Interviewer: Which surface of the target, shikimate kinase from Actinomycetes, does this minibinder cover? Here are the sequences.

Target: MAPKAVLVGLPGAGKSTIGRRLSKALGVSLLDTDAAIEKQTGRSIADIFAIDGEEEFRRIEEGVVRAALVEHDGVVSLGGGAVTSPGVCAALAGHIVIYLEINAEEAMRRACGSTVRPLLAGPDRAEKFQDLMARRVPLYRRVATIRVDTNCHNLGAVVRYIMARLQAQLATPVSGGDRKSSEAERSGAPLRKSSEVVK

Starting binder: MSFSKNMSPEDKKFAKDLQMAVMILSAYYDAGVLKKNASPEERERYKKLREMRKLYDELEDKGDDYDPETVKEGKELIKYFEQ

Predicted starting complex, target first:
């Protein structure tokens, strides 16, 4: 059974909250792959990193993600770094992947003018955040079939938008109708080449 | 003392500040800090970060029905990390 949706994005992007609400609205369960890793191994993620290192954690994570994509028919939420594994990105092909997008530059500018500004003064925290964004945002964008801006919308609107997109796809009977999915999705109809200018 | 169902503008602003704290600290304390050199103190700090993420998720999920104690707890966690 394939998941109804897979959520990706940074910590703080709303994967847990949107995942719970979306799962409730769909009448399905949420699988958080970080929680599944801890349950399956009996170890915290922090201990796996500290003892076994990141490479081994990513191998364990990929196995859990691949199993979830085959076995879980609800909503799957991936850890923020799962898309750094090429095997995870390959396994996501053909799935509905929802990227909960946050504008990192806007987030950093806002943090500088807020009560959390002192946190930016910690050891290279701003630099590490920018490095993380530069490495991960392209990967999230590459795997996503739906990108959702979570900064500018309330949570209910985000969930309703996702529901509308999923219900249109899930309500289609198994391809009998014909719009073979491939064709519809490709809508892309190319052709708007001139899209580079725009509106 | 109002039992308003609506989150105050001040608390909504704090929820966004807490979101930023989660993102900044997660980038710092994620895989790069907790590798081989993780002391018991750094493991405790990571546990506090995961509590902060949970409090943020609760504020976003509850919205107007939030528990103001969650805001108080979030402020205390931010102060913990400001040390």
């Amino acid at each position: 059974m394939a998941p109804k949706a897979v959520l990706v994005g940074l910590p703080g992007a709303g994967k847990s909250t949107i995942g719970r609400r979306l799962s409730k609205a769909l009448g399905v369960s949420l699988l958080d792959t970080d929680a599944a890793i801890e349950k399956q191994t009996g170890r915290s993620i922090a201990d796996i990193f500290a003892i076994d290192g990141e490479e081994e954690f990513r191998r364990i994570e990929e196995g859990v993600v691949r199993a979830a994509l085959v076995e879980h028919d609800g909503v799957v939420s991936l850890g923020g770094g799962a898309v750094t594994s090429p095997g995870v990105c390959a396994a996501l092909a053909g799935h509905i992947v929802i990227y909960l997008e946050i504008n990192a530059e806007e987030a950093m500018r806002r943090a500088c003018g807020s009560t959390v500004r002192p946190l930016l003064a910690g050891p290279d925290r701003a630099e590490k955040f920018q490095d993380l964004m530069a490495r991960r945002v392209p990967l999230y964008r590459r795997v996503a079939t739906i990108r959702v801006d979570t900064n500018c919308h309330n949570l209910g609107a985000v969930v309703r938008y996702i529901m509308a997109r999923l219900q249109a796809q899930l309500a289609t009977p198994v391809s009998g109708g014909d719009r073979k999915s491939s064709e519809a999705e490709r809508s892309g109809a190319p052709l708007r080449k001139s899209s580079e200018v725009v509106k | 003392m109002s039992f308003s169902k609506n989150m105050s503008p001040e608390d909504k602003k704090f929820a966004k500040d807490l979101q930023m704290a989660v993102m900044i600290l997660s980038a710092y304390y994620d895989a790069g800090v907790l590798k081989k050199n993780a002391s018991p103190e750094e493991r405790e700090r990571y546990k506090k970060l995961r509590e902060m993420r949970k409090l943020y998720d609760e504020l976003e999920d509850k919205g107007d029905d939030y528990d103001p104690e969650t805001v108080k707890e979030g402020k205390e966690l931010i102060k913990y990390f400001e040390q």

Designer: It covers the target's loop around Pro11 and Gly12, the helix bearing Ser16 and Thr17, a patch near Ala46, and much of the stretch from Ile102 to Arg136. The binder's first helix makes most of the contacts. All structures and outcomes here are calculated, and only experiments could confirm them. Each round alters the parent, the best design so far.

Interviewer: What happens with Ser26→Val?

Designer: Binder Ser26, in the first helix, rests against target Pro11. Predicted affinity falls. Valine keeps that contact, but binder Val22 loses Pro11 and Asp17 loses its hydrogen bond to target Thr115, despite new packing nearby. The branched side chain may nudge the helix out of place.

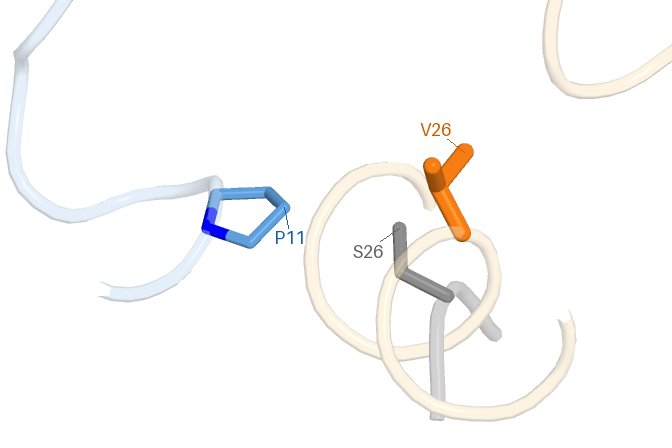
Ser26→Val beside target Pro11, with the old side chain gray, the new one orange and target residues blue. Throughout, dashed lines are the polar contacts of just the one model drawn; the text follows the consensus of the predictions, so the two can differ.

Interviewer: And Leu25→Arg/Leu34→Val/Asp61→Lys?

Designer: Binder Leu25 packs against target Arg125, loop residue Leu34 grazes Ala46 and Phe49, and second-helix Asp61 forms a salt bridge with Arg20. The variant comes out far behind in the prediction, with no reliable placement. Two new positive charges near target arginines could be repelled, though no single replacement can be blamed.

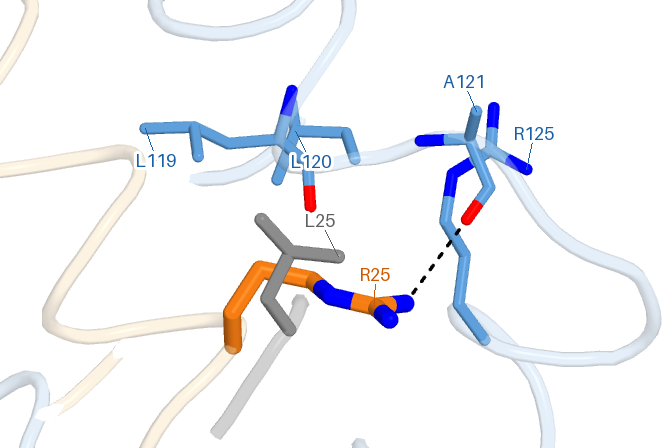
Leu25→Arg with target Leu119, Leu120, Ala121 and Arg125.

Interviewer: What about Arg43→Ser?

Designer: From the binder's second helix, Arg43 pairs with target Asp47 and touches Ala50. Predicted affinity barely moves, so the parent stays. Serine makes no lasting contact, suggesting that this salt bridge adds little, as is common for charges exposed to water.

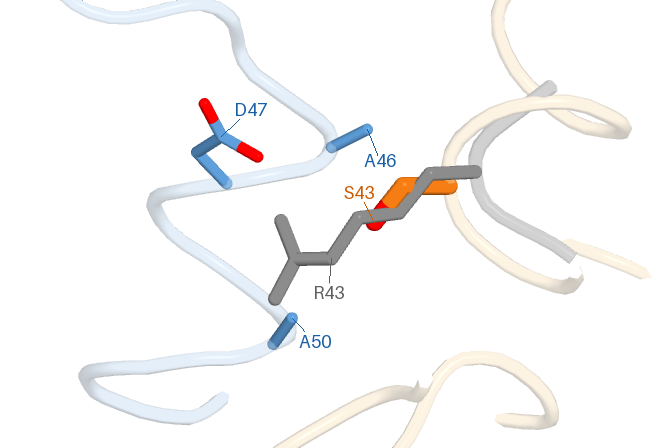
Arg43→Ser with target Ala46, Asp47 and Ala50.

Interviewer: How does Tyr28→Leu/Leu34→Pro/Ala38→Ser fare?

Designer: Binder Tyr28 lies against target Arg125 and Lys128, while loop residues Leu34 and Ala38 only brush the patch from Ala46 to Ala50. The prediction is about level, and nothing carries forward. Leucine keeps both of the tyrosine's partners, probably through their nonpolar stems, and the loop replacements remain marginal.

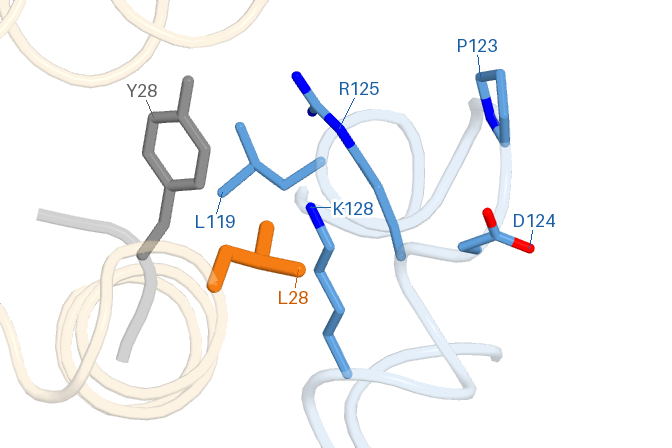
Tyr28→Leu with target Leu119, Pro123, Asp124, Arg125 and Lys128.

Interviewer: And Tyr28→Arg/Ala38→Leu/Glu82→Phe?

Designer: Besides those Tyr28 and Ala38 contacts, this involves binder Glu82, in the third helix against target Pro118 and Leu119. The variant comes out behind in the prediction. Leu38 settles onto target Ala50 and Phe82 adds Val116, but Arg28 retains only Lys128. A positive charge between two basic residues may outweigh the extra packing, although it isn't tested alone.

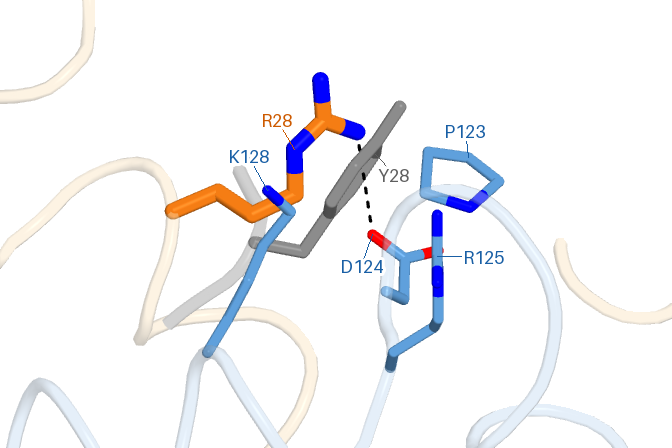
Tyr28→Arg with target Pro123, Asp124, Arg125 and Lys128.

Interviewer: What does Gln19→Thr/Met20→Leu/Ala27→Lys do?

Designer: All three sit in the binder's first helix. Gln19 hydrogen-bonds to the backbone of target Gly12, Met20 contacts Ala107 and Ala111, and Ala27 faces Phe129 and Leu132. Predicted affinity falls sharply, and the binder has no dependable position. Burying lysine against hydrophobic residues is one plausible cost, but the other replacements may contribute.

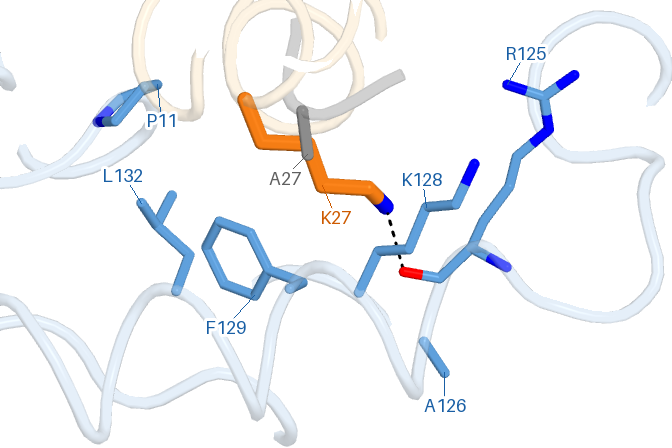
Ala27→Lys with target Pro11, Arg125, Ala126, Lys128, Phe129 and Leu132.

Interviewer: What about Lys35→Arg/Asp57→Ile/Asp61→Asn?

Designer: Binder Lys35, in the loop, skims target Phe49 and Ala50. In the second helix, Asp57 hydrogen-bonds to Ser16, and Asp61 pairs with Arg20. Predicted affinity falls, and the binder shifts. Arg35 has no stable partner, Ile57 scarcely reaches Ser16, and Asn61 hydrogen-bonds to Ser16 and, through backbone, to Arg20. Removing two acids and the salt bridge may loosen this polar edge.

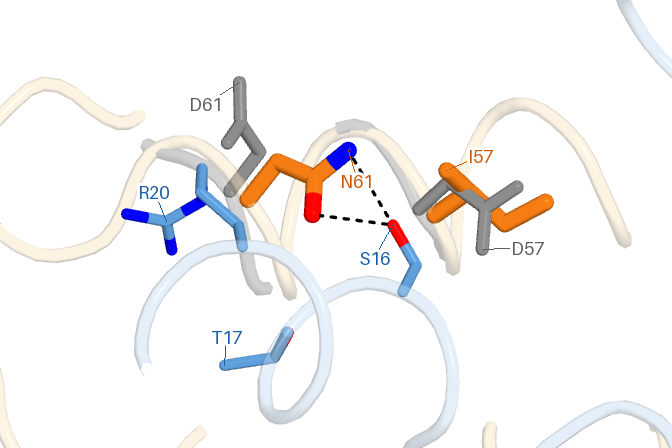
Asp61→Asn and Asp57→Ile with target Ser16, Thr17 and Arg20, the old binder overlaid on the new pose.

Interviewer: And Gln19→Thr by itself?

Designer: This isolates the binder residue that bonds to target Gly12. It comes out behind in the prediction. Threonine hardly touches Gly12 and is probably too short to bridge the gap. The loss is smaller than with the earlier triple, so its companions there likely added harm.

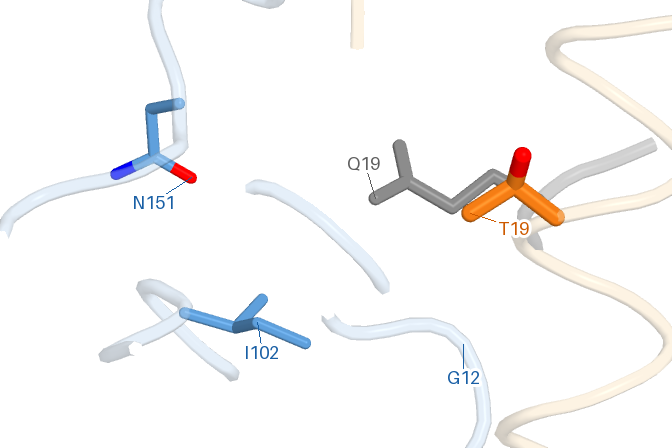
Gln19→Thr with target Gly12, Ile102 and Asn151.

Interviewer: What happens with Arg53→Phe?

Designer: Binder Arg53 reaches from the second helix to pack against target Pro11. Predicted affinity holds roughly steady, and the parent is retained. Phenylalanine covers the same proline, so the charge seems dispensable.

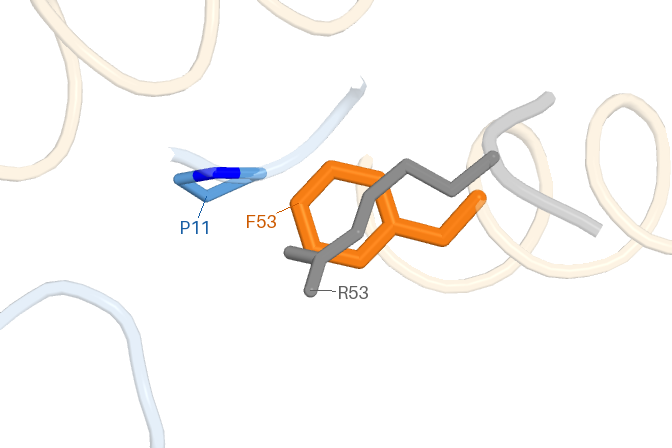
Arg53→Phe beside target Pro11.

Interviewer: And Arg53→Thr, at that same contact with Pro11?

Designer: Here predicted affinity falls. Threonine makes no consistent contact with the target. Taken with phenylalanine, that suggests the position needs enough length or bulk to reach the proline.

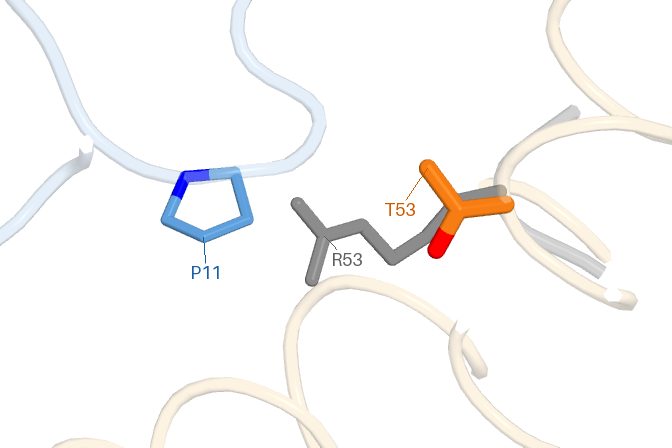
Arg53→Thr beside target Pro11.

Interviewer: How about Tyr29→Trp/Arg53→Leu/Glu60→Asp?

Designer: Binder Tyr29, in the first helix, grazes target Arg125. In the second, Arg53 covers Pro11 and Glu60 leans on Thr17. The prediction puts this variant far behind, without a trustworthy pose. Tryptophan might crowd the interface while the two shorter side chains lose reach, but there are no contacts to decide that.

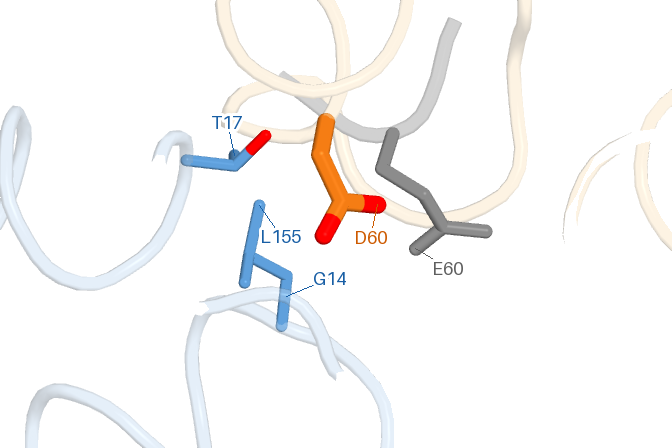
Glu60→Asp with target Gly14, Thr17 and Leu155, the variant overlaid on the parent's pose.

Interviewer: And Leu25→Gly/Asp57→Phe/Glu82→Ala?

Designer: These alter one contact in each binder helix: Leu25 with target Arg125, Asp57 with Ser16, and Glu82 with Pro118 and Leu119. Predicted affinity falls steeply, and no convincing complex emerges. Glycine can weaken a helix, phenylalanine cannot supply the hydrogen bond, and alanine offers less surface, so several causes are possible.

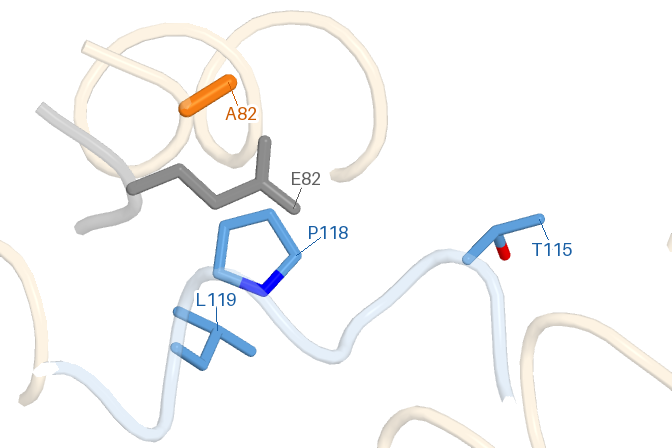
Glu82→Ala with target Thr115, Pro118 and Leu119.

Interviewer: What about Tyr28→Phe/Arg45→Lys/Glu60→Gln?

Designer: Binder Tyr28 contacts target Arg125 and Lys128, second-helix Arg45 has no regular partner, and Glu60 touches Thr17. Predicted affinity rises, making this the new parent. Phe28 keeps both contacts, Lys45 stays uninvolved, and Gln60 adds a hydrogen bond to Thr17. Binder Arg50 also pairs with target Glu38, while Leu25 trades Arg125 for Leu119. Glutamine's amide can both donate and accept hydrogen bonds, which may help, but the credit belongs to the set.

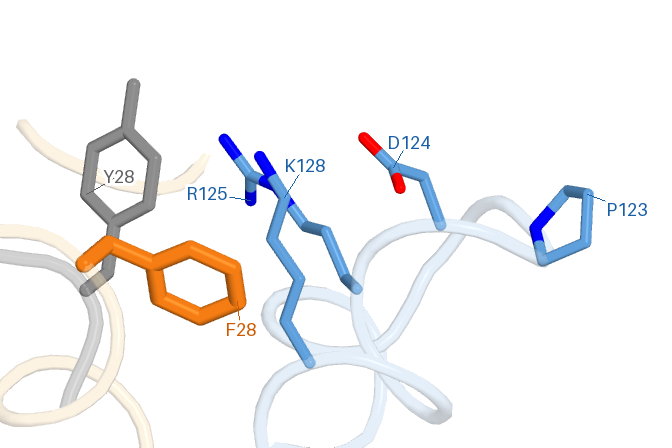
Tyr28→Phe with target Pro123, Asp124, Arg125 and Lys128.

Interviewer: From that parent, what does Lys16→Asp/Ala27→Leu/Tyr29→Phe do?

Designer: In the binder's first helix, Lys16 only brushes target Arg110, Ala27 meets Phe129 and Leu132, and Tyr29 grazes Arg125. The variant comes out ahead in the prediction, and all three carry forward. Leu27 keeps alanine's partners and adds target Leu10, Pro11 and Arg136. Phe29 packs against Ile45 and Phe49, while Asp16 still touches Arg110 only lightly. Fuller hydrophobic packing is a likely reason, though the replacements aren't separated.

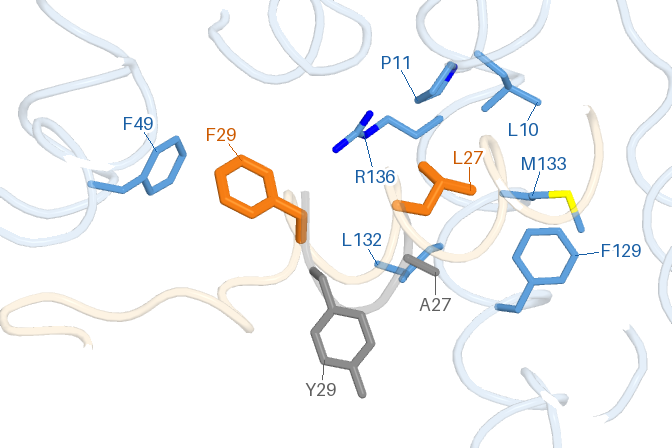
Ala27→Leu and Tyr29→Phe with target Leu10, Pro11, Phe49, Phe129, Leu132, Met133 and Arg136.

Interviewer: And Lys36→Pro?

Designer: Lys36, in the binder's loop, lies against target Ile51 and Asp52. Predicted affinity rises, and the replacement is kept. Proline packs against target Ala46 instead. Binder Asp16 and Asp30 gain salt bridges to target Arg110 and Arg58, although Leu27 loses Leu132 and two loop contacts disappear. Proline restricts the backbone, so it may steady the loop and reseat the binder.

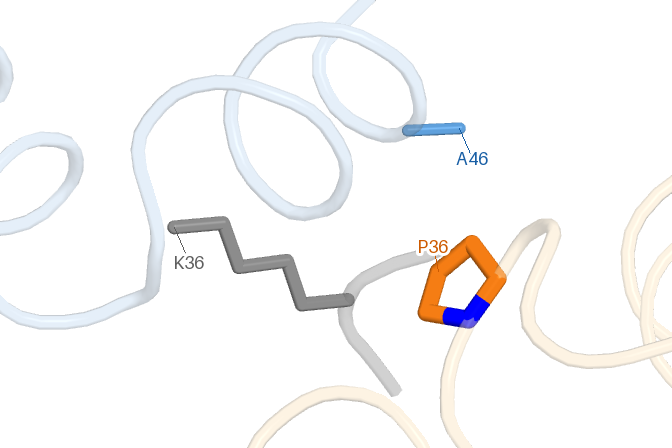
Lys36→Pro beside target Ala46, the old binder overlaid on the new pose.

Interviewer: Which design is best overall?

Designer: The one combining Lys16→Asp/Ala27→Leu/Tyr28→Phe/Tyr29→Phe/Lys36→Pro/Arg45→Lys/Glu60→Gln. It comes out far ahead of the start in the prediction, with a confidently modelled interface.

Final binder: MSFSKNMSPEDKKFADDLQMAVMILSLFFDAGVLKPNASPEEREKYKKLREMRKLYDELQDKGDDYDPETVKEGKELIKYFEQ

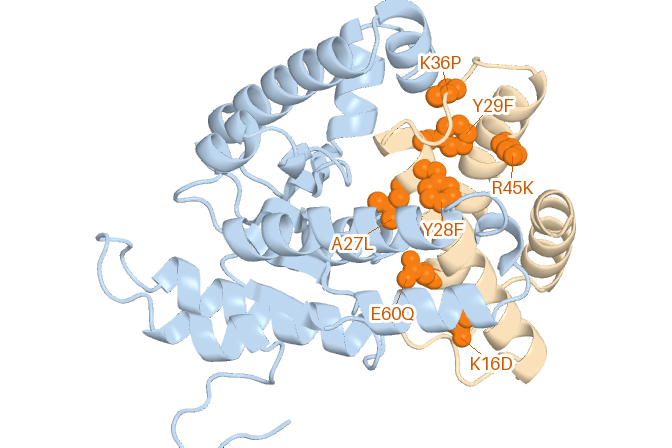
The final complex, with the target pale blue, the binder pale orange and side chains that differ from the start as orange spheres.

Interviewer: So what does this target want from a binder?

Designer: The predictions favor a hydrophobic face on the first helix. Binder Met20, Met23, Ile24, Leu27 and Phe28 cover the target around Leu10, Pro11, Ala111, Leu119 and Phe129. Near the target's Pro11 loop, they favor small serine at binder position 26, glutamine's reach at 19, and a large side chain at 53. Proline suits the binder's loop at 36.

Around that core, the favored design places Asp16, Asp30 and Asp61 opposite target arginines, with Asp57 and Gln60 hydrogen-bonding to target Ser16 and Thr17. The clearest things to avoid are valine at 26 and threonine at 19 or 53. Positive charges at 25, 27, 28 or 61 and hydrophobic residues at 57 also look unfavorable in the predictions, though that evidence comes only from combined replacements.